# Antibody Fv design against TnpV

The target was the TnpV protein from Lachnospiraceae.

Target sequence (its residues carry no chain label below): MAIAISYHKGEYGMMYPNIEAEQEKLRLGKFGIMAMEYLEQNHRGRYQMLKMMGRLNEVLQPVEEEANQLLEATVKAYLKKHQPKQKDSTMEMWKIREQAQRTAEETVMAEVINKYH

Starting Fv, with heavy (HC) and light (LC) chains each numbered sequentially: VH: EVQLQESGPSLVKPSQTLSLTCSVTGDSIILNSWSWIRKFPGNKLEYMGYIASDGSTYYHPSLKSRISITRDTSKNQHYLQLSSVTTEDTATYYCANKGGKYWGEGTLVTVSA VL: DIVLTQSPATLSVTPGDSVSLSCRASQSIGHSLHWYQQKSHESPRLLIKYGLVLQSGIPSRFSGSGSGTDFTLSINSVETEDFGMYFCQQSYQDISTFGGGTKLEIK

The two are predicted to dock like this:
């Protein structure tokens, strides 16, 4: 079940979310959080507007999903192309998977997160 | 479901300004970046430019002197203006979100005397 | 400007054939390449993002591969509904470019 966001009415009739920070953390994984930080650092006006409207999670959740889809596809492509010389080696397979993850995360950062706006 | 619809004249005379509207339903336009793309006779696509979610605009260099992309967030619409058109601007014009998931139906604009 | 060169310009096949369409970039664009289908009298339809990611609602007979400068769209067992134009698009630059397209037609 989706977590409902409660609001309180401010001095000039504006609605303010009561649990915005905790809801945003609960709904976002690491890429969503990185995109939020990128937005705050590089597009501060938009960040503040979306935060005030309580729509940060709504805007960032699709970025989280897209980032994870690219990560998964890139890891899969890497593993298909890079196979261990000793097929039974758990250590070699673990090293290959770690490099796949690292390479894919770099791709996601460069092509999704650091281009978000 | 997000939907886009282009509207505007289908016939424009040379030297006039082409003005098109993209109406967006199903979500607020501040949540996306919005592009204009055109398809020439012969199936060549040209990316004309986009308006980012923060209102910043980015234009194809060959069009920069003639193009304007604007928006009205209260009407949930964005707009294309292309000035000083010639017959070479005859094309089907599409609006789309920058990610390419949502496209309008396209509108054919013919530039003819 | 990043130029995308699609080949072949036209590909004539019989339904059931498997095909591959090529898109080559004039410089490395990482994974910032996307594939579209456009049938007659329709708007472009996004098939693959980032060279690899099959979009929701797109049949699994479509797949993408490649990175850097060489990208391939593959269709396993072409169906009659697949005939039309296919375009690649780069998003490496703020202003995208499209390839010239490949026409997939019935033999």
């Amino acid at each position: 079940m989706a977590i409902a966001i409660s609001y309180h009415k401010g001095e000039y009739g504006m609605m303010y979310p009561n649990i915005e920070a905790e809801q945003e953390k609960l709904r976002l994984g690491k890429f969503g959080i990185m995109a939020m930080e990128y937005l705050e650092q590089n597009h501060r006006g938009r960040y503040q507007m979306l935060k005030m409207m309580g729509r940060l999670n709504e805007v960032l959740q699709p970025v989280e999903e897209e980032a994870n889809q690219l990560l998964e596809a890139t890891v899969k492509a890497y593993l298909k192309k890079h196979q261990p010389k000793q097929k039974d080696s758990t250590m070699e397979m673990w090293k290959i998977r770690e490099q796949a993850q690292r390479t894919a995360e770099e791709t996601v950062m460069a092509e999704v997160i650091n281009k978000y706006h | 479901e997000v939907q886009l619809q282009e509207s505007g004249p289908s016939l424009v005379k040379p030297s006039q300004t082409l003005s098109l509207t993209c109406s967006v339903t199903g979500d607020s336009i501040i949540l996306n970046s919005w592009s204009w793309i055109r398809k020439f006779p012969g199936n060549k696509l040209e990316y004309m430019g986009y308006i980012a979610s923060d209102g910043s605009t980015y234009y194809h260099p060959s069009l920069k002197s003639r193009i304007s992309i604007t928006r009205d967030t209260s009407k949930n619409q964005h707009y294309l203006q292309l000035s000083s058109v010639t017959t070479e601007d005859t094309a089907t014009y599409y609006c789309a979100n920058k990610g390419g998931k949502y496209w309008g139906e396209g509108t054919l604009v013919t530039v003819s005397a | 400007d990043i130029v995308l060169t699609q080949s072949p310009a036209t590909l004539s096949v019989t339904p059931g054939d498997s095909v591959s369409l090529s898109c080559r970039a004039s410089q490395s664009i990482g994974h910032s390449l996307h594939w579209y289908q456009q049938k007659s009298h329709e708007s472009p339809r996004l098939l693959i993002k980032y060279g690899l990611v099959l979009q929701s609602g797109i049949p699994s007979r479509f797949s993408g591969s490649g990175s850097g400068t060489d990208f391939t769209l593959s269709i396993n067992s072409v169906e009659t509904e697949d005939f039309g134009m296919y375009f690649c698009q780069q998003s490496y630059q703020d202003i995208s470019t499209f390839g010239g397209g490949t026409k997939l037609e019935i033999k």

All structures and outcomes here were computed, so every statement about binding is a prediction and not a measurement.

## Round 1: HC S28L and I30S

In CDR-H1, HC Ser28 grazed Arg55 and HC Ile30 packed against Met53. Replacing both brought a predicted loss. HC Leu28 only brushed Met53, HC Ser30 only brushed Met49, and HC Leu31 moved from Arg55 to Leu50. Lost hydrophobic packing may have contributed, though the replacements were not separated.

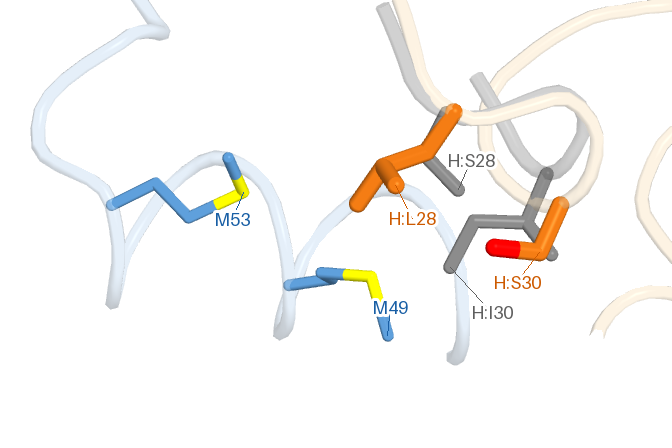
HC S28L and I30S near Met49 and Met53, with the old binder laid onto the new pose, old side chains gray, new ones orange and target residues blue. These views use one predicted model apiece and draw its polar contacts as dashes; the discussion ignores those that don't recur across predictions.

## Round 2: HC D27H and S28D

HC Asp27 formed a salt bridge with Arg55 but lay near the like-charged Glu58, while HC Ser28 hardly reached Arg55. The pair gave a predicted gain and entered the parent sequence. HC His27 made no steady contact, and HC Asp28 took over the salt bridge and packed against Arg55. Shifting the acid probably preserved the attraction while easing repulsion from Glu58.

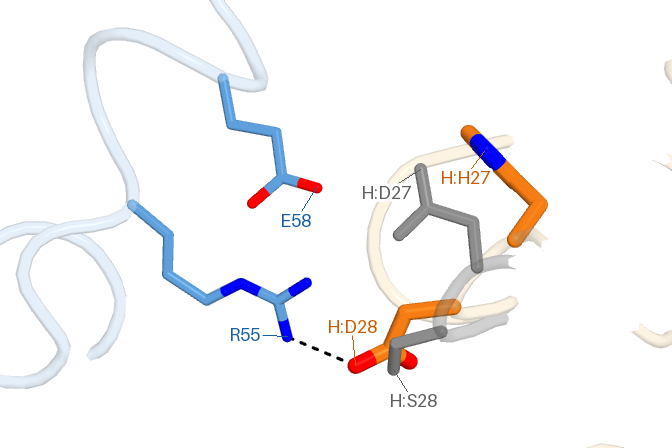
HC D27H and S28D beside Arg55 and Glu58.

## Round 3: HC L31R and LC S91Q

HC Leu31 in CDR-H1 rested on Arg55, Glu58 and Val59, and LC Ser91 in CDR-L3 grazed Lys115. A large predicted loss followed. No reliable pose emerged, so contacts could not explain it.

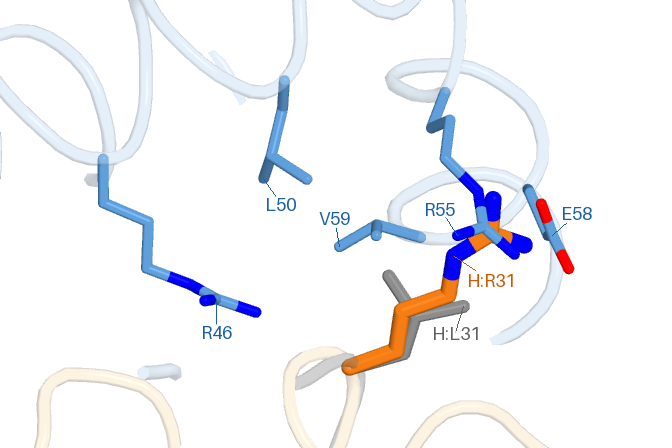
HC L31R laid onto the earlier pose, near Arg55, Glu58 and Val59.

## Round 4: HC L31V and LC L52F

These replacements shortened HC Leu31, on Arg55, Glu58 and Val59, and enlarged LC Leu52 in CDR-L2, on Ala73 and Ala77. The predicted loss was large, and the model could not place the Fv with confidence. Staying hydrophobic was apparently insufficient at one or both sites.

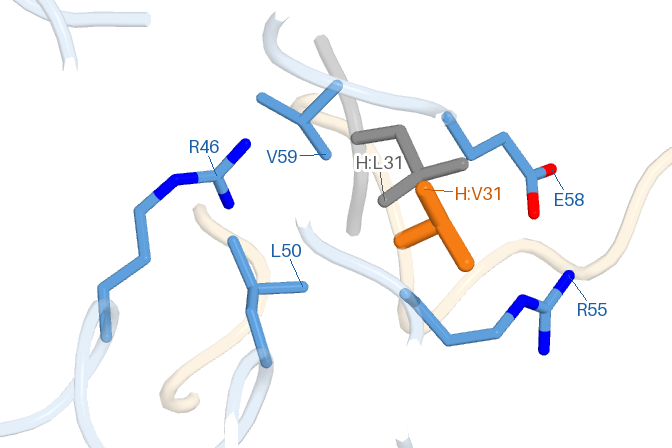
HC L31V near Arg55, Glu58 and Val59.

## Round 5: LC L52S

LC Leu52, lying against Ala73 and Ala77, became serine. This alone caused a large predicted loss and left the pose uncertain. A small polar side chain presumably could not cover the nonpolar helix surface.

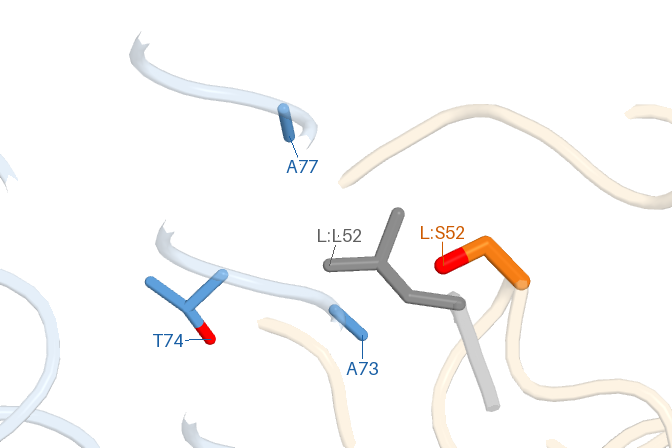
LC L52S near Ala73, Thr74 and Ala77.

## Round 6: HC S33E and LC H31L

HC Ser33 in CDR-H1 skimmed His117. LC His31 in CDR-L1 packed on Thr107 and Glu111, with a backbone hydrogen bond to the latter. A predicted gain carried both replacements into the parent sequence. HC Glu33 packed against and hydrogen-bonded to His117, while LC Leu31 kept only the backbone bond. Glutamate's longer reach may have helped, but neither replacement was tested alone.

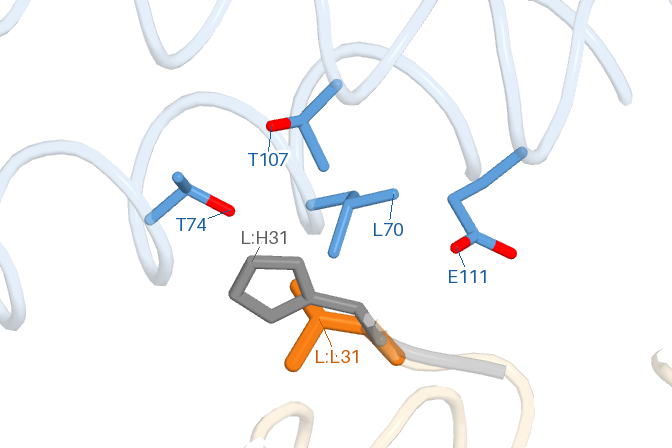
LC H31L near Thr107 and Glu111.

## Round 7: HC L31Q and LC S32A

HC Leu31 packed on Arg55, Glu58 and Val59, and LC Ser32 in CDR-L1 hydrogen-bonded to Glu111 and Lys115. The outcome was a large predicted loss. In a different pose, HC Gln31 had no steady partner and LC Ala32, lacking a hydroxyl, merely packed on Glu111. Each chain had probably lost an anchor.

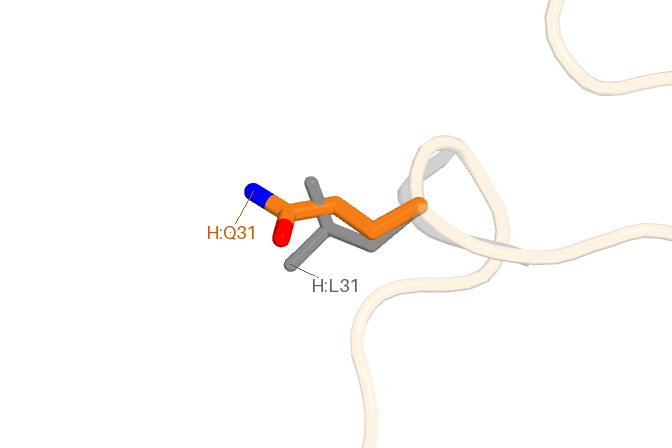
HC L31Q, with the old binder laid onto the new pose.

## Round 8: HC I30S and LC L31K

HC Ile30 packed on Met49 and made a backbone hydrogen bond to Arg46, as LC Leu31 did to Glu111. Together the replacements produced a predicted loss. HC Ser30 scarcely met Arg46. LC Lys31 kept the backbone bond and packed on Thr107 and Glu111, but formed no salt bridge. As in round 1, lost methionine packing was a plausible cost.

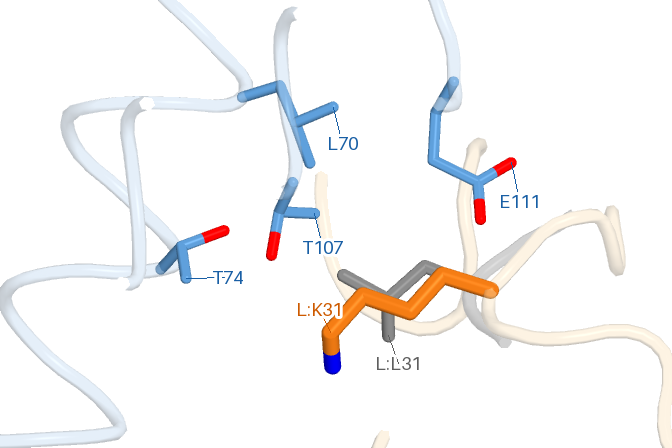
LC L31K near Thr107 and Glu111.

## Round 9: HC L31S

Serine replaced HC Leu31, which lay across Arg55, Glu58 and Val59. The single replacement led to a large predicted loss. HC Ser31 only skimmed those residues and Arg46. Despite the nearby charges, the site seemed to need leucine's nonpolar bulk against valine and the carbon stems of the charged side chains.

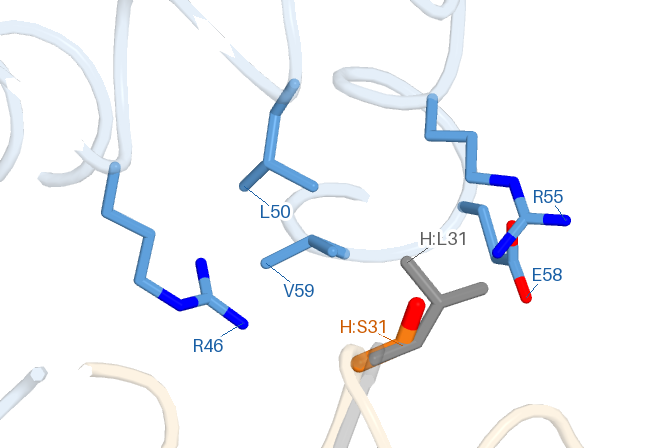
HC L31S near Arg46, Arg55, Glu58 and Val59.

## Round 10: LC L52V

LC Leu52, now packing on Ala73, was trimmed to valine. This registered as a predicted loss, milder than with serine. LC Val52 still touched Ala73, so the contacts offered little explanation. Its shorter, branched shape may have covered the surface less well.

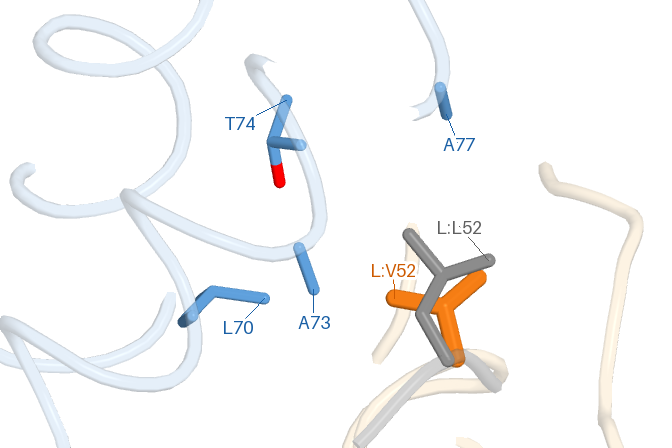
LC L52V near Leu70, Ala73, Thr74 and Ala77.

## Round 11: HC S53H

In CDR-H2, HC Ser53 packed on Arg46 and hydrogen-bonded to it and to the His117 backbone. Histidine yielded a predicted gain and joined the parent sequence. It retained the Arg46 contacts and packed against Tyr116 and His117, while HC Asp54 gained packing and a backbone hydrogen bond with Tyr116. HC Ile30 moved from Met49 to Met53. Broader coverage of the target's terminal loop probably outweighed the lost hydrogen bonds from HC positions 33 and 53 to His117, and the lost HC Leu31 contact with Val59.

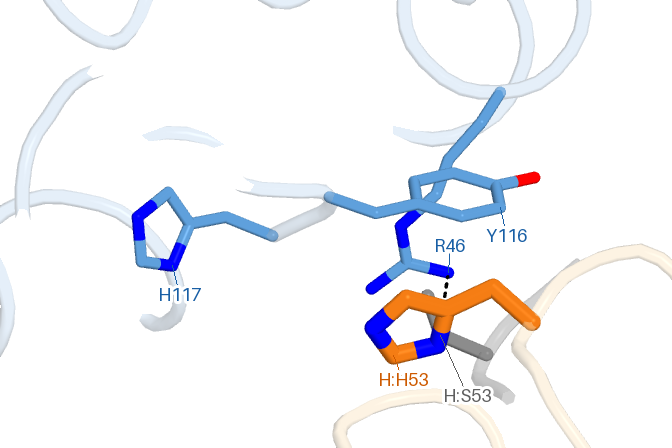
HC S53H with Arg46, Tyr116 and His117.

## Round 12: HC L31E and LC L31V

HC Leu31 lay on Arg55 and Glu58, while LC Leu31 packed on Thr107 and kept its backbone bond to Glu111. Changing both meant a large predicted loss, with no dependable pose to interpret. The result was consistent with a need for leucine at HC position 31, without isolating it.

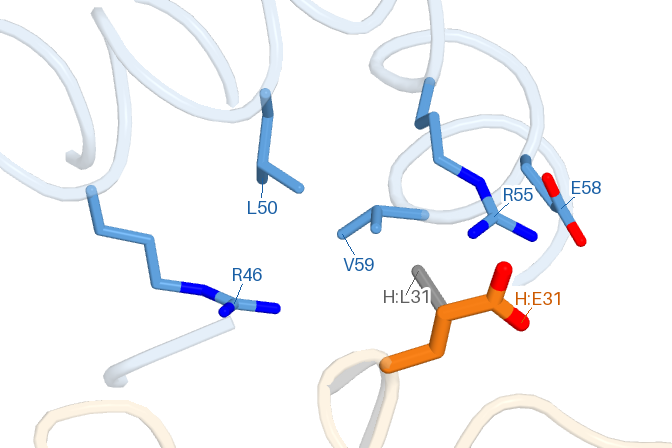
HC L31E laid onto the earlier pose, near Arg55, Glu58 and Val59.

## Round 13: HC H53M and LC Y50V

HC His53 bridged Arg46, Tyr116 and His117. LC Tyr50 in CDR-L2 hydrogen-bonded to Glu66 and packed on Glu66, Leu70, Glu111 and Val112. Removing both rings incurred a large predicted loss. The pose shifted, HC Met53 only grazed Arg46 and Tyr116, and LC Val50 held just Leu70. HC Asp54 left Tyr116, and framework residue LC Lys49 lost its salt bridge with Glu66. Both rings may have supported neighboring contacts.

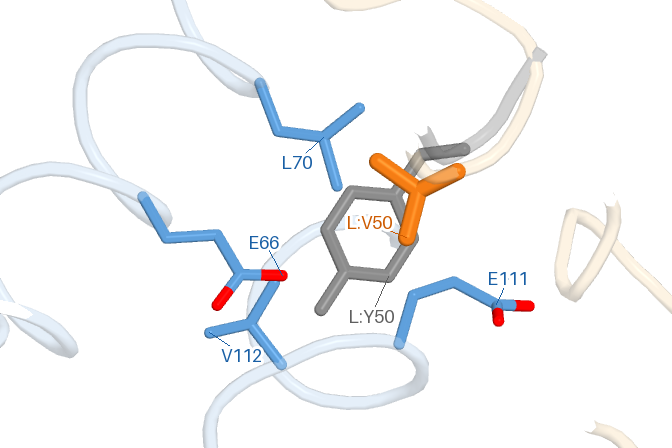
LC Y50V near Glu66, Leu70, Glu111 and Val112.

## Round 14: LC I29L and L52F

LC Ile29 in CDR-L1 brushed Glu111, and LC Leu52 packed on Ala73. The combination showed a large predicted loss. LC Leu29 had no steady contact, although LC Phe52 spread across Leu70, Ala73 and Thr74. Elsewhere, new hydrogen bonds appeared, but HC Asp54 lost Tyr116 and LC Leu31 lost Thr107. Either replacement might have disturbed the overall fit.

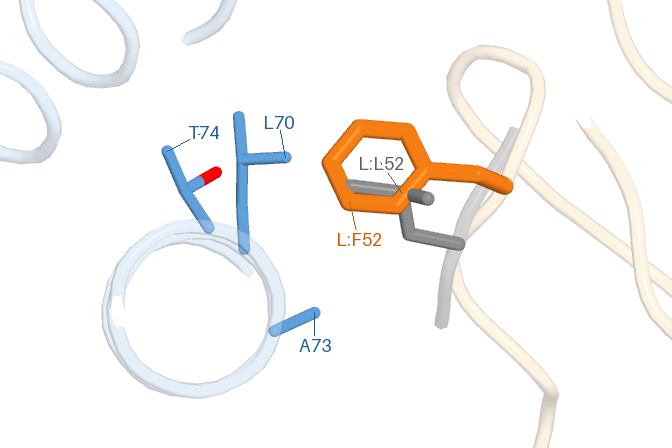
LC L52F near Leu70, Ala73 and Thr74.

## Round 15: HC H53S and LC G30S

HC His53, against Arg46, Tyr116 and His117, reverted to serine, and LC Gly30 in CDR-L1, grazing Glu111, also became serine. A predicted loss resulted. HC Ser53 recovered its earlier contacts and LC Ser30 hydrogen-bonded to Glu111, but HC positions 53 and 54 both gave up Tyr116. Read alongside round 11, this suggested that covering Tyr116 mattered more than the added hydrogen bonds.

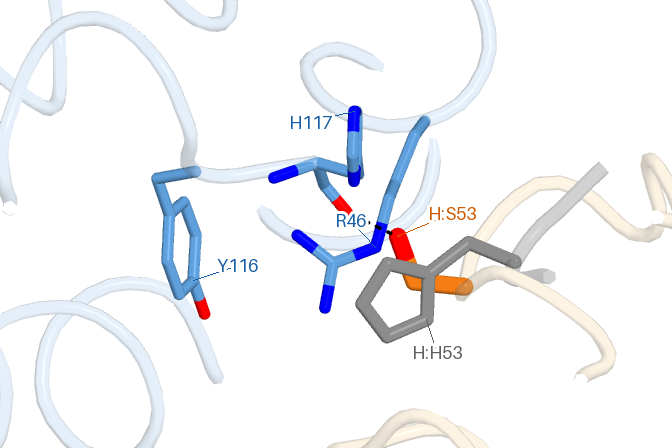
HC H53S with Arg46, Tyr116 and His117.

## Round 16: LC Y50T

LC Tyr50 spanned Glu66, Leu70, Glu111 and Val112. Threonine there came out as a predicted loss. Like valine, it touched only Leu70. It kept a hydroxyl but evidently lacked the reach to bond with Glu66 or cover both helical segments.

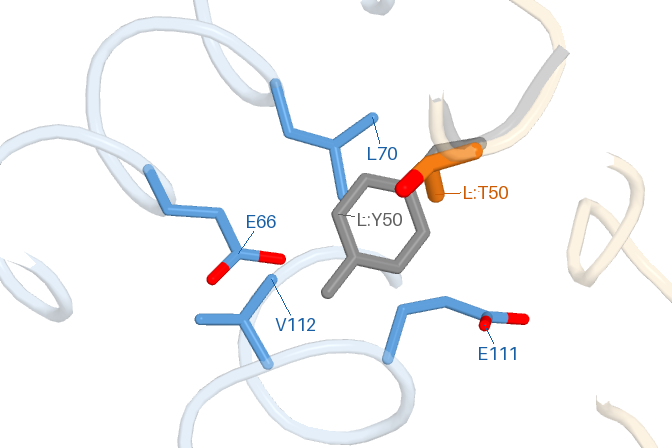
LC Y50T near Glu66, Leu70, Glu111 and Val112.

## Round 17: HC I30S and D54G

HC Ile30 packed on Met53 with a backbone hydrogen bond to Arg46, and HC Asp54 in CDR-H2 made the same kinds of contact with Tyr116. Shrinking both gave a large predicted loss. HC Ser30 retained only the backbone bond, and HC Gly54 just brushed Arg46. New contacts from HC Tyr58 to His117 and LC Ser91 to Lys115 apparently could not compensate.

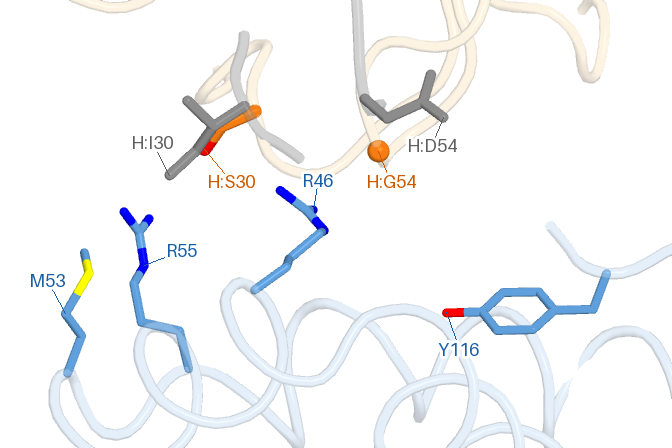
HC I30S and D54G near Arg46, Met53 and Tyr116.

## Round 18: HC D54L and LC L31F

HC Asp54 engaged Tyr116, while LC Leu31 contacted Thr107 and Glu111. With both replaced, there was a large predicted loss. HC Leu54 packed on Arg46 instead, and HC His53 also left Tyr116, though it gained a hydrogen bond to His117. LC Phe31 kept the old contacts and added packing on Glu111. Disengaging Tyr116 was a plausible, unisolated cause.

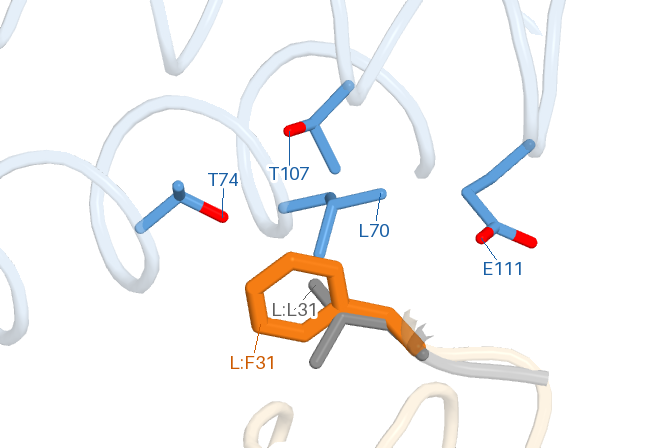
LC L31F near Thr107 and Glu111.

## What the predictions favor against TnpV

The best design was the parent sequence from round 11, carrying HC D27H, S28D, S33E and S53H with LC H31L. It showed a large predicted gain over the start, and its interface was confidently modeled.

Final sequence: VH: EVQLQESGPSLVKPSQTLSLTCSVTGHDIILNEWSWIRKFPGNKLEYMGYIAHDGSTYYHPSLKSRISITRDTSKNQHYLQLSSVTTEDTATYYCANKGGKYWGEGTLVTVSA VL: DIVLTQSPATLSVTPGDSVSLSCRASQSIGLSLHWYQQKSHESPRLLIKYGLVLQSGIPSRFSGSGSGTDFTLSINSVETEDFGMYFCQQSYQDISTFGGGTKLEIK

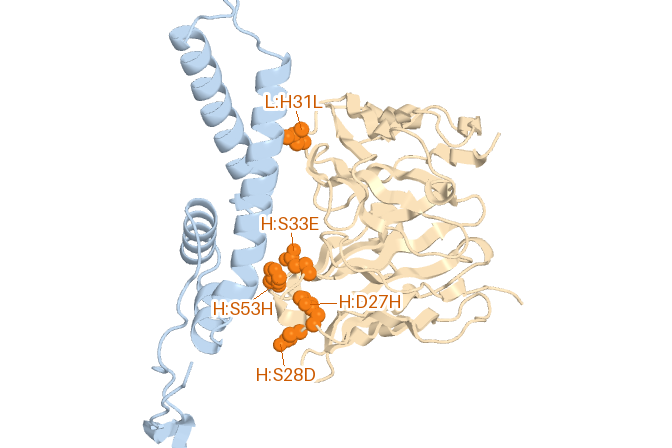
The final complex, with the target pale blue, the binder pale orange and side chains that differ from the start as orange spheres.

On the heavy chain, the predictions favored an acid at position 28 pairing with Arg55, hydrophobic Ile30 against Met53, and Leu31 across Arg55 and Glu58. A polar ring at HC position 53 linked Arg46 to Tyr116 and His117, with HC Asp54 also holding Tyr116.

On the light chain, they favored Tyr50 bridging Glu66, Leu70, Glu111 and Val112, and a midsized hydrophobic Leu52 on Ala73. The best design also kept LC Lys49 paired with Glu66, LC Val53 on Gln69 and Leu70, and LC Leu31 and Ser32 hydrogen-bonded to Glu111.

The predictions argued most directly against shrinking HC Leu31, LC Tyr50 or LC Leu52. Paired replacements further cautioned against an acid near Glu58, serine at HC position 30, and extra contacts gained at the expense of Tyr116.